Changing a minibinder against an Agrococcus NTF2 family protein

The target is a nuclear transport factor 2 (NTF2) family protein from Agrococcus: MASTARDLRPDLPEPIERALSAMRDHDWAALAEVVHPDVVWHLMGSPGFSMRGRESYLWRVRLGGMGCRKPGTVLRAQETFNGRHILELEDAAGARVLDIIRLEHDLIREEWEMVLEGPRQQSIADAAR

The starting design is a helical minibinder of 83 residues: MRRRLSEEEKRRIFEEFFRAFRRKAEEYRRLKRAGASEEELEAVLESMGELWRAFLSSGARSRSFGEEFAEQFPEIFKILDSA

In silico complex, binder last:
């Protein structure tokens, strides 16, 4: 056996790994290179919410990913039978999300985000100051 | 922690959030055009992210007005881009 399971994360597709590195480095041009111009992001929930377009995707990430700060720590990653990539992410404040990513031609084409553990409770009034 | 909110309360909370979110985007634009430091600009973006996350944790999302506001977020991002 050439590897130790405890120290390994599943291999991430190159576009996703590049996206995570770009987010970590705040390299928005590099992030744009791996995002499809017609990307759609969905916030799952009742009700859900969606944003379309690479510009909106980039700003969502710059604002901290909206569910948790991006890129966060990748706790686990796996690929579904239909070729989507599931990431569980956690930020320093303990917010956790699942991001499900569909790639098309090596670009992030669609992403579904589910909040698993929300950010710290605070009022909108306090945050608005 | 989950809270039960009336639809009227959800709308009021959403409107408060959205007004503040737009105001901060306009502040970012003004500061960038005035030559503010990258640190100062990033602080405004951080504040916008905090506001969004506060909204998510408020439980105020509603189907009755969600579609109404769905396209308004791209308009906010256009404010940021125009800086």
């Amino acid at each position: 056996m050439a590897s130790t399971a405890r120290d390994l994360r599943p291999d991430l597709p190159e576009p996703i790994e590049r996206a995570l590195s770009a987010m970590r480095d705040h390299d928005w041009a590099a992030l744009a290179e791996v995002v499809h111009p017609d990307v759609v992001w969905h916030l799952m929930g009742s009700p859900g919410f969606s944003m379309r377009g690479r510009e909106s995707y980039l700003w969502r990430v710059r604002l901290g990913g909206m569910g948790c700060r991006k890129p966060g720590t990748v706790l686990r990653a796996q690929e579904t039978f239909n070729g989507r990539h599931i990431l569980e992410l956690e930020d320093a404040a303990g917010a956790r999300v699942l991001d499900i990513i569909r790639l098309e031609h090596d670009l992030i084409r669609e992403e579904w985000e589910m909040v698993l553990e929300g950010p710290r409770q605070q009022s909108i009034a306090d945050a608005a100051r | 922690m989950r809270r039960r909110l009336s639809e009227e309360e959800k709308r009021r909370i959403f409107e408060e959030f959205f007004r503040a979110f737009r105001r901060k985007a306009e502040e970012y634009r003004r500061l960038k055009r005035a030559g503010a430091s990258e640190e100062e600009l990033e602080a405004v973006l951080e504040s916008m992210g905090e506001l969004w996350r506060a909204f998510l944790s408020s439980g105020a999302r509603s189907r009755s007005f969600g579609e109404e506001f769905a396209e308004q977020f791209p308009e906010i991002f256009k404010i940021l881009d125009s800086a």

The site includes a largely hydrophobic surface formed by the target's Trp59 and Leu63 on a helix, Leu43, Phe49 and Met51 on strands, and Met66 in a loop. The binder's second and third helices lie against it, while its first and second helices meet Ile124 and Ala128 near the target's C terminus.

All structures and binding outcomes here are computed predictions, unconfirmed by measurement. Each step makes one change to the parent sequence, the best design up to that point.

Is L45F, in the binder's second helix, likely to harm binding? Yes, it is predicted to be harmful, and Leu45 stays. Leucine rests against the target's Trp59 and Leu63, and phenylalanine keeps both while adding Arg62. Elsewhere, binder Arg63 gains contact with target Pro47, but binder Arg61 loses its hydrogen bond to that proline's backbone, and binder Tyr28 leaves target Trp59. The larger ring may fit only by disturbing how the rest of the binder sits.

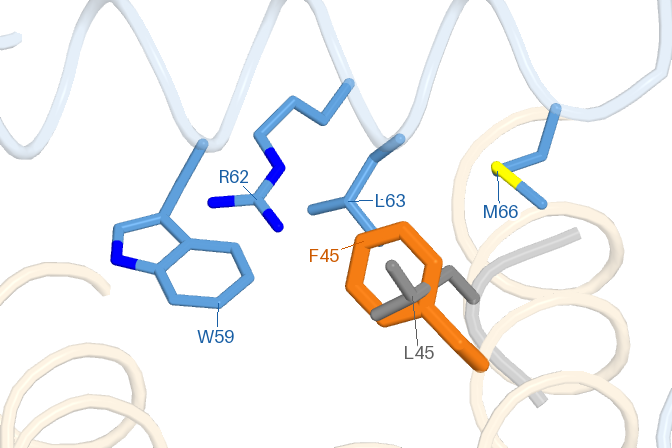
L45F beside target Trp59, Arg62, Leu63 and Met66, with the old side chain gray, the new one orange and the target's residues blue. Dashes in these pictures mark polar contacts in a single prediction; the text follows the consensus of the predictions, so the two can differ.

Is the W52H variant a stronger or weaker binder than the parent sequence? Far weaker, by prediction, so it is dropped. Trp52, on the binder's second helix, lies against target Phe49 and Met66 and hydrogen-bonds to the Met66 backbone. Histidine makes no lasting contact, the binder shifts, and its Tyr28 parts from target Trp59. A small polar ring probably cannot cover this greasy patch.

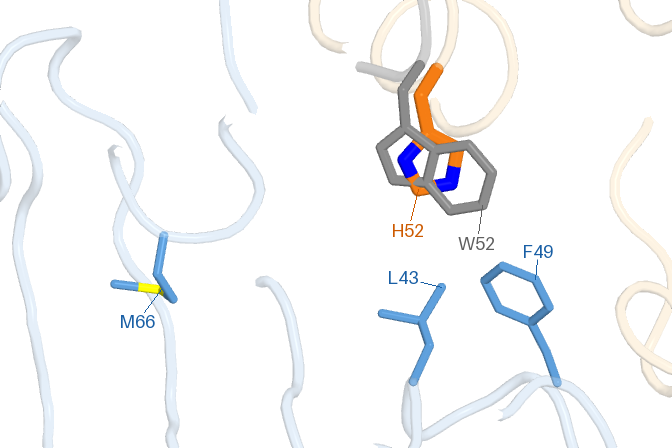
W52H with target Leu43, Phe49 and Met66.

Should we expect L56F, a turn further along that helix, to boost binding? Yes, a boost is predicted, and L56F enters the parent sequence. Leucine touches target Leu43, whereas phenylalanine spans Leu43 and Met66. Binder Trp52 also trades target Phe49 for Arg60 and Leu63. The broader nonpolar side chain seems to fill the space between strand and loop more completely.

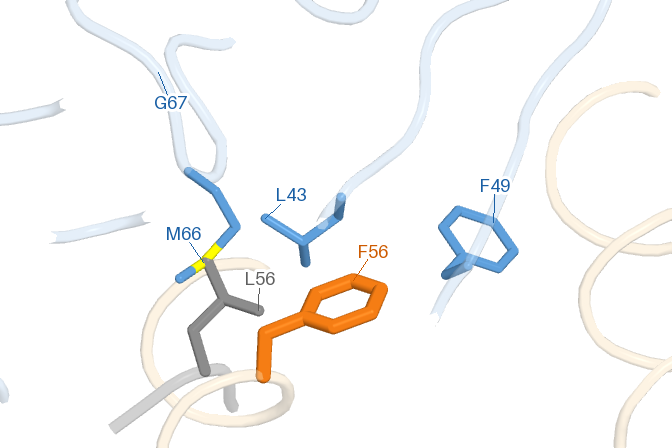
L56F with target Leu43, Phe49, Met66 and Gly67.

Would you expect E50R, also in the second helix, to loosen the binder's hold? No, the modelled hold is about the same, and Glu50 remains. Either side chain only grazes target Gln122 and Ala127, which may be why reversing the charge matters so little. The salt bridge from binder Glu46 to target Arg69 disappears at no evident cost.

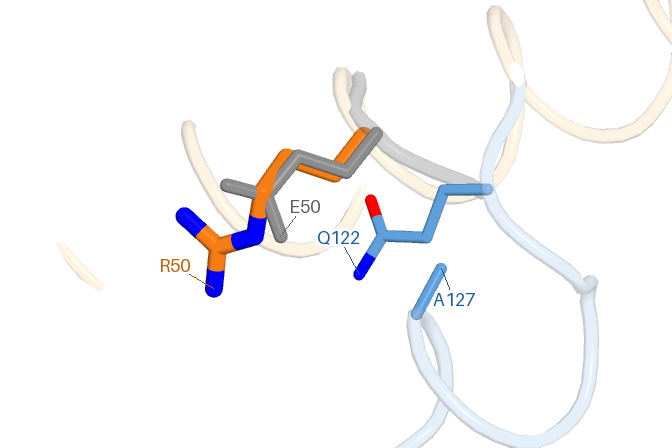
E50R with target Gln122 and Ala127.

Would I13E, in the first helix, tighten or loosen the grip on the target? Neither, according to the prediction, so Ile13 is kept. Isoleucine only brushes target Ile124, while glutamate settles against it. Binder Arg53 gains a hydrogen bond to the backbone of target Leu63 and loses contact with Pro119. Bringing a charged side chain closer to a hydrophobic one probably offers little.

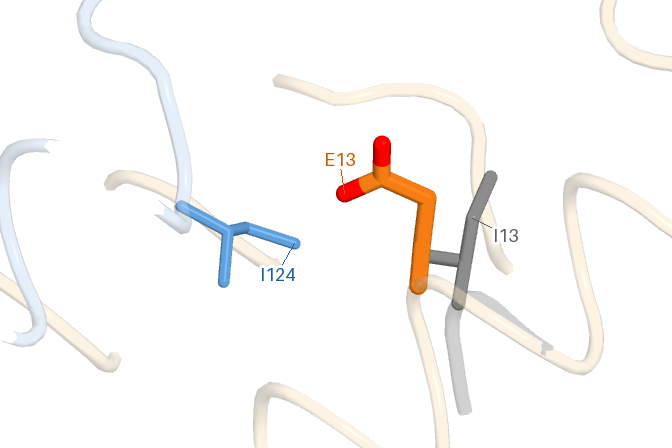
I13E with target Ile124.

Would ordering D81H give a better binder than the parent sequence? No, a worse one is expected, and the change is set aside. Asp81, in the binder's third helix, touches and hydrogen-bonds to target Trp59, although it sits near the like charge of target Glu55. Histidine removes that repulsion and bonds to Glu55 instead, giving up Trp59, while binder Trp52 swaps target Arg60 for Phe49. The link to Trp59 appears to be worth more than its replacement.

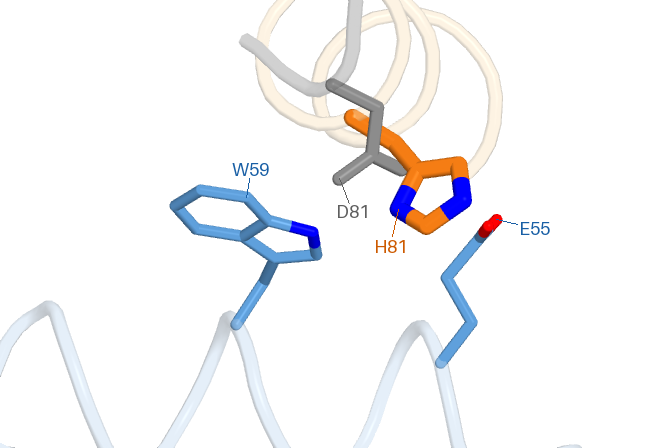
D81H with target Glu55 and Trp59.

Is R63G, in the third helix, likely to hurt binding? Yes, computed binding declines, so the binder keeps Arg63. Both residues make only glancing contact with target Pro47, though binder Arg61 stops resting on that proline in the variant. The contacts explain little here. Glycine favors helices poorly and may unsettle this one and the loop before it.

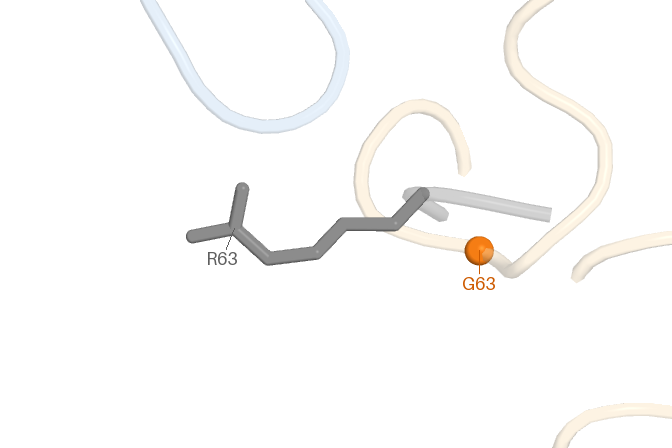
R63G, with the old binder laid onto the new pose and no target residue near enough to draw.

Does A20Y, in the first helix, make a stronger or weaker binder? A much weaker one is predicted, and Ala20 stays. Alanine's methyl group sits against target Ala128. With tyrosine, the binder cannot be placed reliably on the target, so there are no new contacts to interpret. A plausible reading is that this close approach leaves no room for a large ring.

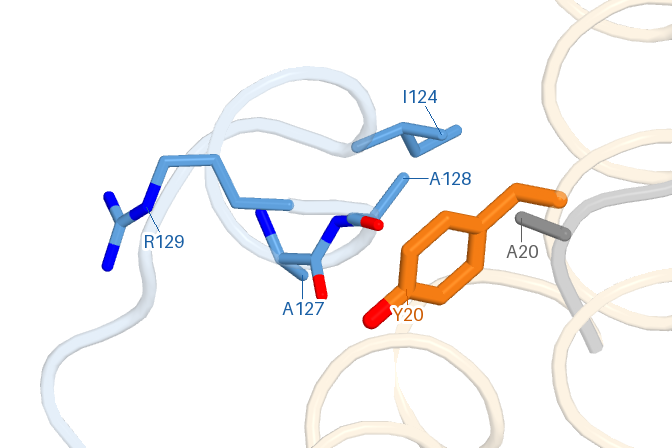
A20Y laid onto the earlier design's pose, with target Ile124, Ala127, Ala128 and Arg129.

Should we expect F56H, in the second helix, to improve binding? No, expect a decline, which leaves Phe56 in place. Histidine retains target Leu43 but touches Phe49 in place of Met66. Binder Trp52 likewise returns to target Phe49, leaving Arg60 and Leu63. Taken with the leucine result, this suggests that the position benefits from a side chain both large and nonpolar, and that a ring alone is not enough.

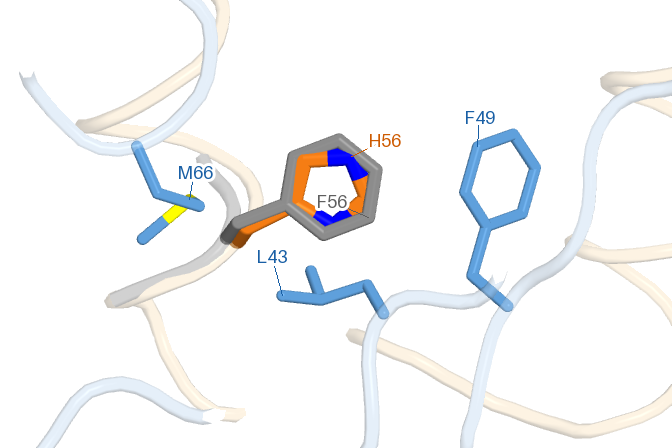
F56H with target Leu43, Phe49 and Met66.

Would you expect R23E, in the first helix, to weaken the hold? No, the predicted hold is essentially unchanged, and the parent sequence stands. Binder Arg23 hydrogen-bonds to the backbone of target Ala128 in the starting design, but hardly reaches it in the current parent. Glutamate has no consistent partner on the target, and there seems to be little to lose.

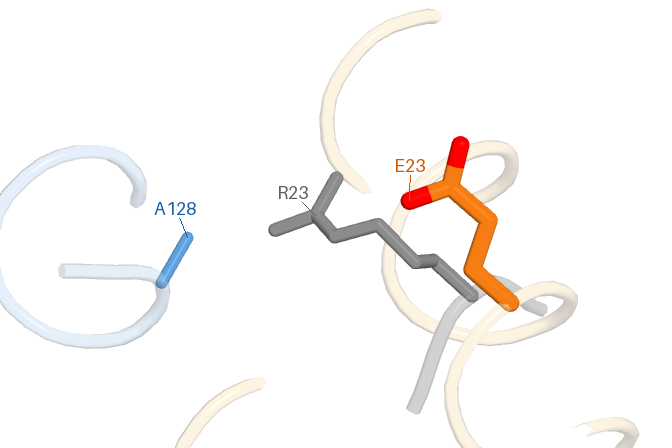
R23E with target Ala128.

Would E46N, in the second helix, tighten or loosen the grip? Neither, in the model, so Glu46 is retained. Glutamate forms a salt bridge with target Arg69, which neutral asparagine only skims. The attraction in such a pair is often offset by the cost of drawing both charges away from water, and that may apply here.

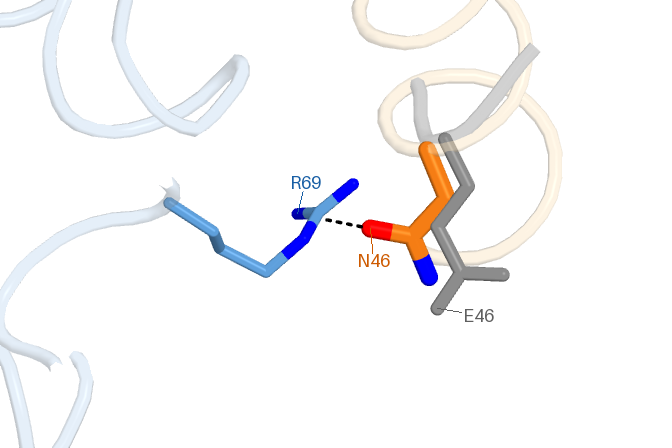
E46N with target Arg69.

Would choosing L45M, at the neighboring position, give a better binder? No, the prediction is for a worse one, and leucine stays. In this parent, binder Leu45 meets target Trp59, Arg62 and Leu63. Methionine loses Arg62, and binder Arg53 comes away from target Pro119. Since phenylalanine reaches Arg62 and also fares worse, leucine's compact, branched shape is a likelier explanation than that one contact.

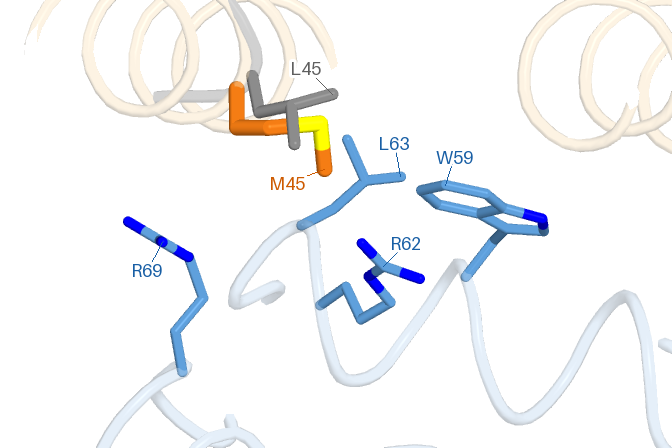
L45M with target Trp59, Arg62, Leu63 and Arg69.

Is G49Y, in the second helix, likely to be harmful? Yes, the predicted harm is large, and Gly49 remains. Glycine scarcely touches target Leu63, while tyrosine presses on Leu63, Gly64 and Arg69, and binder Phe73 gains target Met66. In the first helix, however, binder Phe21 loses its packing against target Leu63, as does binder Lys24 against target Ala128. The tyrosine may act as a wedge, making local contacts while displacing others.

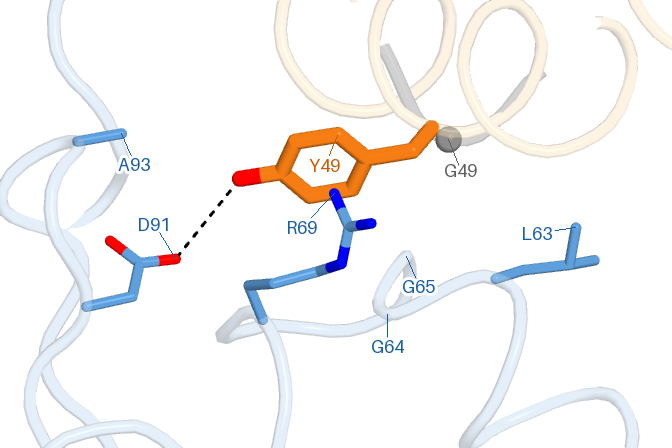
G49Y with target Leu63, Gly64, Gly65, Arg69, Asp91 and Ala93.

Is the W52M variant stronger or weaker than the parent sequence? Stronger, by prediction, and W52M is carried forward with L56F. In the parent, binder Trp52 contacts target Met51, Arg60, Leu63, Gly65 and Met66. Methionine keeps only Leu63, Gly65 and Met66, but its neighbor, binder Arg53, now hydrogen-bonds to the backbone of target Leu63 and Gly65 and lies along Arg69. A slim, flexible side chain may let the second helix settle against the target's loop while preserving the hydrophobic contact that histidine loses.

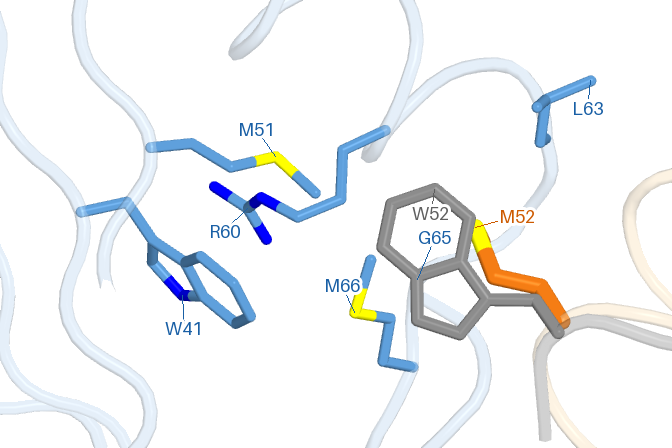
W52M with target Trp41, Met51, Arg60, Leu63, Gly65 and Met66.

Should we expect F17S, in the first helix, to boost binding? No, a decline is predicted, so Phe17 is kept. Its ring leans on target Ile124, which small, polar serine hardly reaches. Binder Glu16 and Phe55 also lose Ile124, and binder Arg53 loses target Pro119. The phenylalanine probably helps hold together the pocket that receives Ile124.

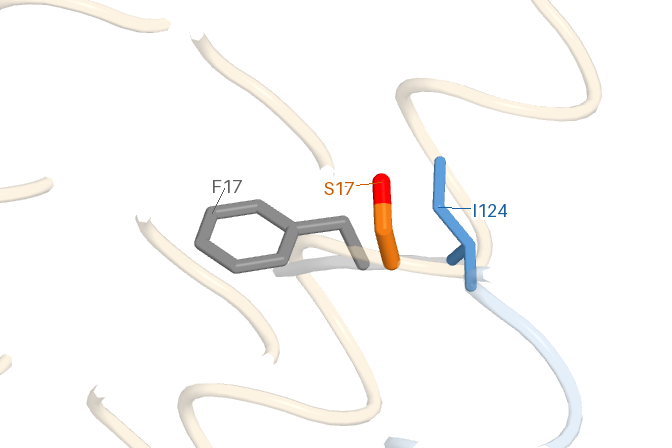
F17S with target Ile124.

Would you expect E46R, in the second helix, to loosen the hold? No, the computed hold is about level, and the change is not adopted. The salt bridge to target Arg69 goes, and the new arginine finds no stable partner. Binder Leu45 gains target Arg62. Binder Arg53 gives up its backbone hydrogen bonds and its contact with target Met66, but rests on Gly65 and forms a salt bridge with target Asp91. These exchanges may cancel, and as with E46N, the bridge to Arg69 looks dispensable.

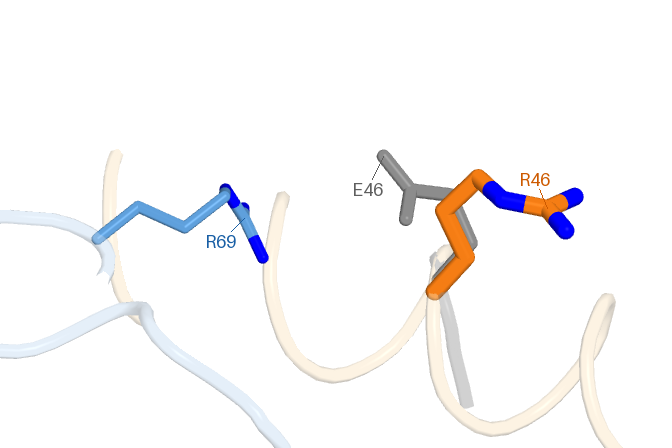
E46R with target Arg69.

The best design overall carries L56F and W52M and is predicted to bind far better than the start, with a confidently modelled interface: MRRRLSEEEKRRIFEEFFRAFRRKAEEYRRLKRAGASEEELEAVLESMGELMRAFFSSGARSRSFGEEFAEQFPEIFKILDSA

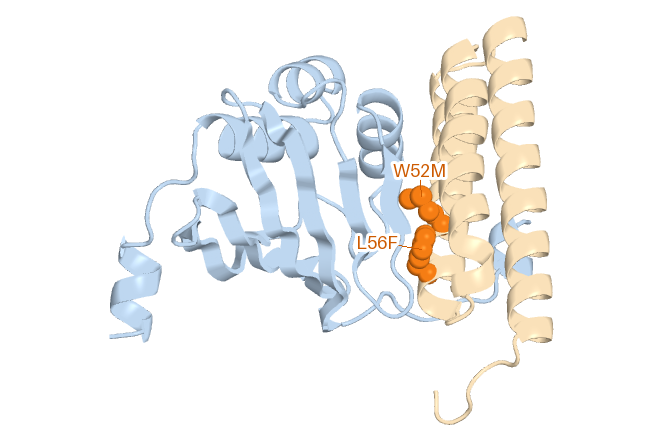
The whole final complex, with the target pale blue, the binder pale orange and the side chains changed by W52M and L56F as orange spheres.

Against this target, the predictions favor nonpolar side chains of well-matched size along the binder's second helix: leucine at 45 against target Trp59 and Leu63, methionine at 52 against Leu63, Gly65 and Met66, and phenylalanine at 56 against Leu43, Phe49 and Met66. On either side, they favor binder Phe17 against target Ile124 and binder Asp81 hydrogen-bonded to target Trp59. The binder's Phe69, Phe73, Phe77 and Leu80 cover more of the hydrophobic surface in the model, although no step tests them.

The predictions argue most strongly against a bulky ring in place of binder Ala20 or Gly49, and against histidine at 52. They also disfavor histidine at 56 or 81, serine at 17, phenylalanine or methionine at 45, and glycine at 63. The charge changes tried at binder positions 13, 23, 46 and 50 make little predicted difference, so close hydrophobic fit deserves attention before charge pairing at those sites.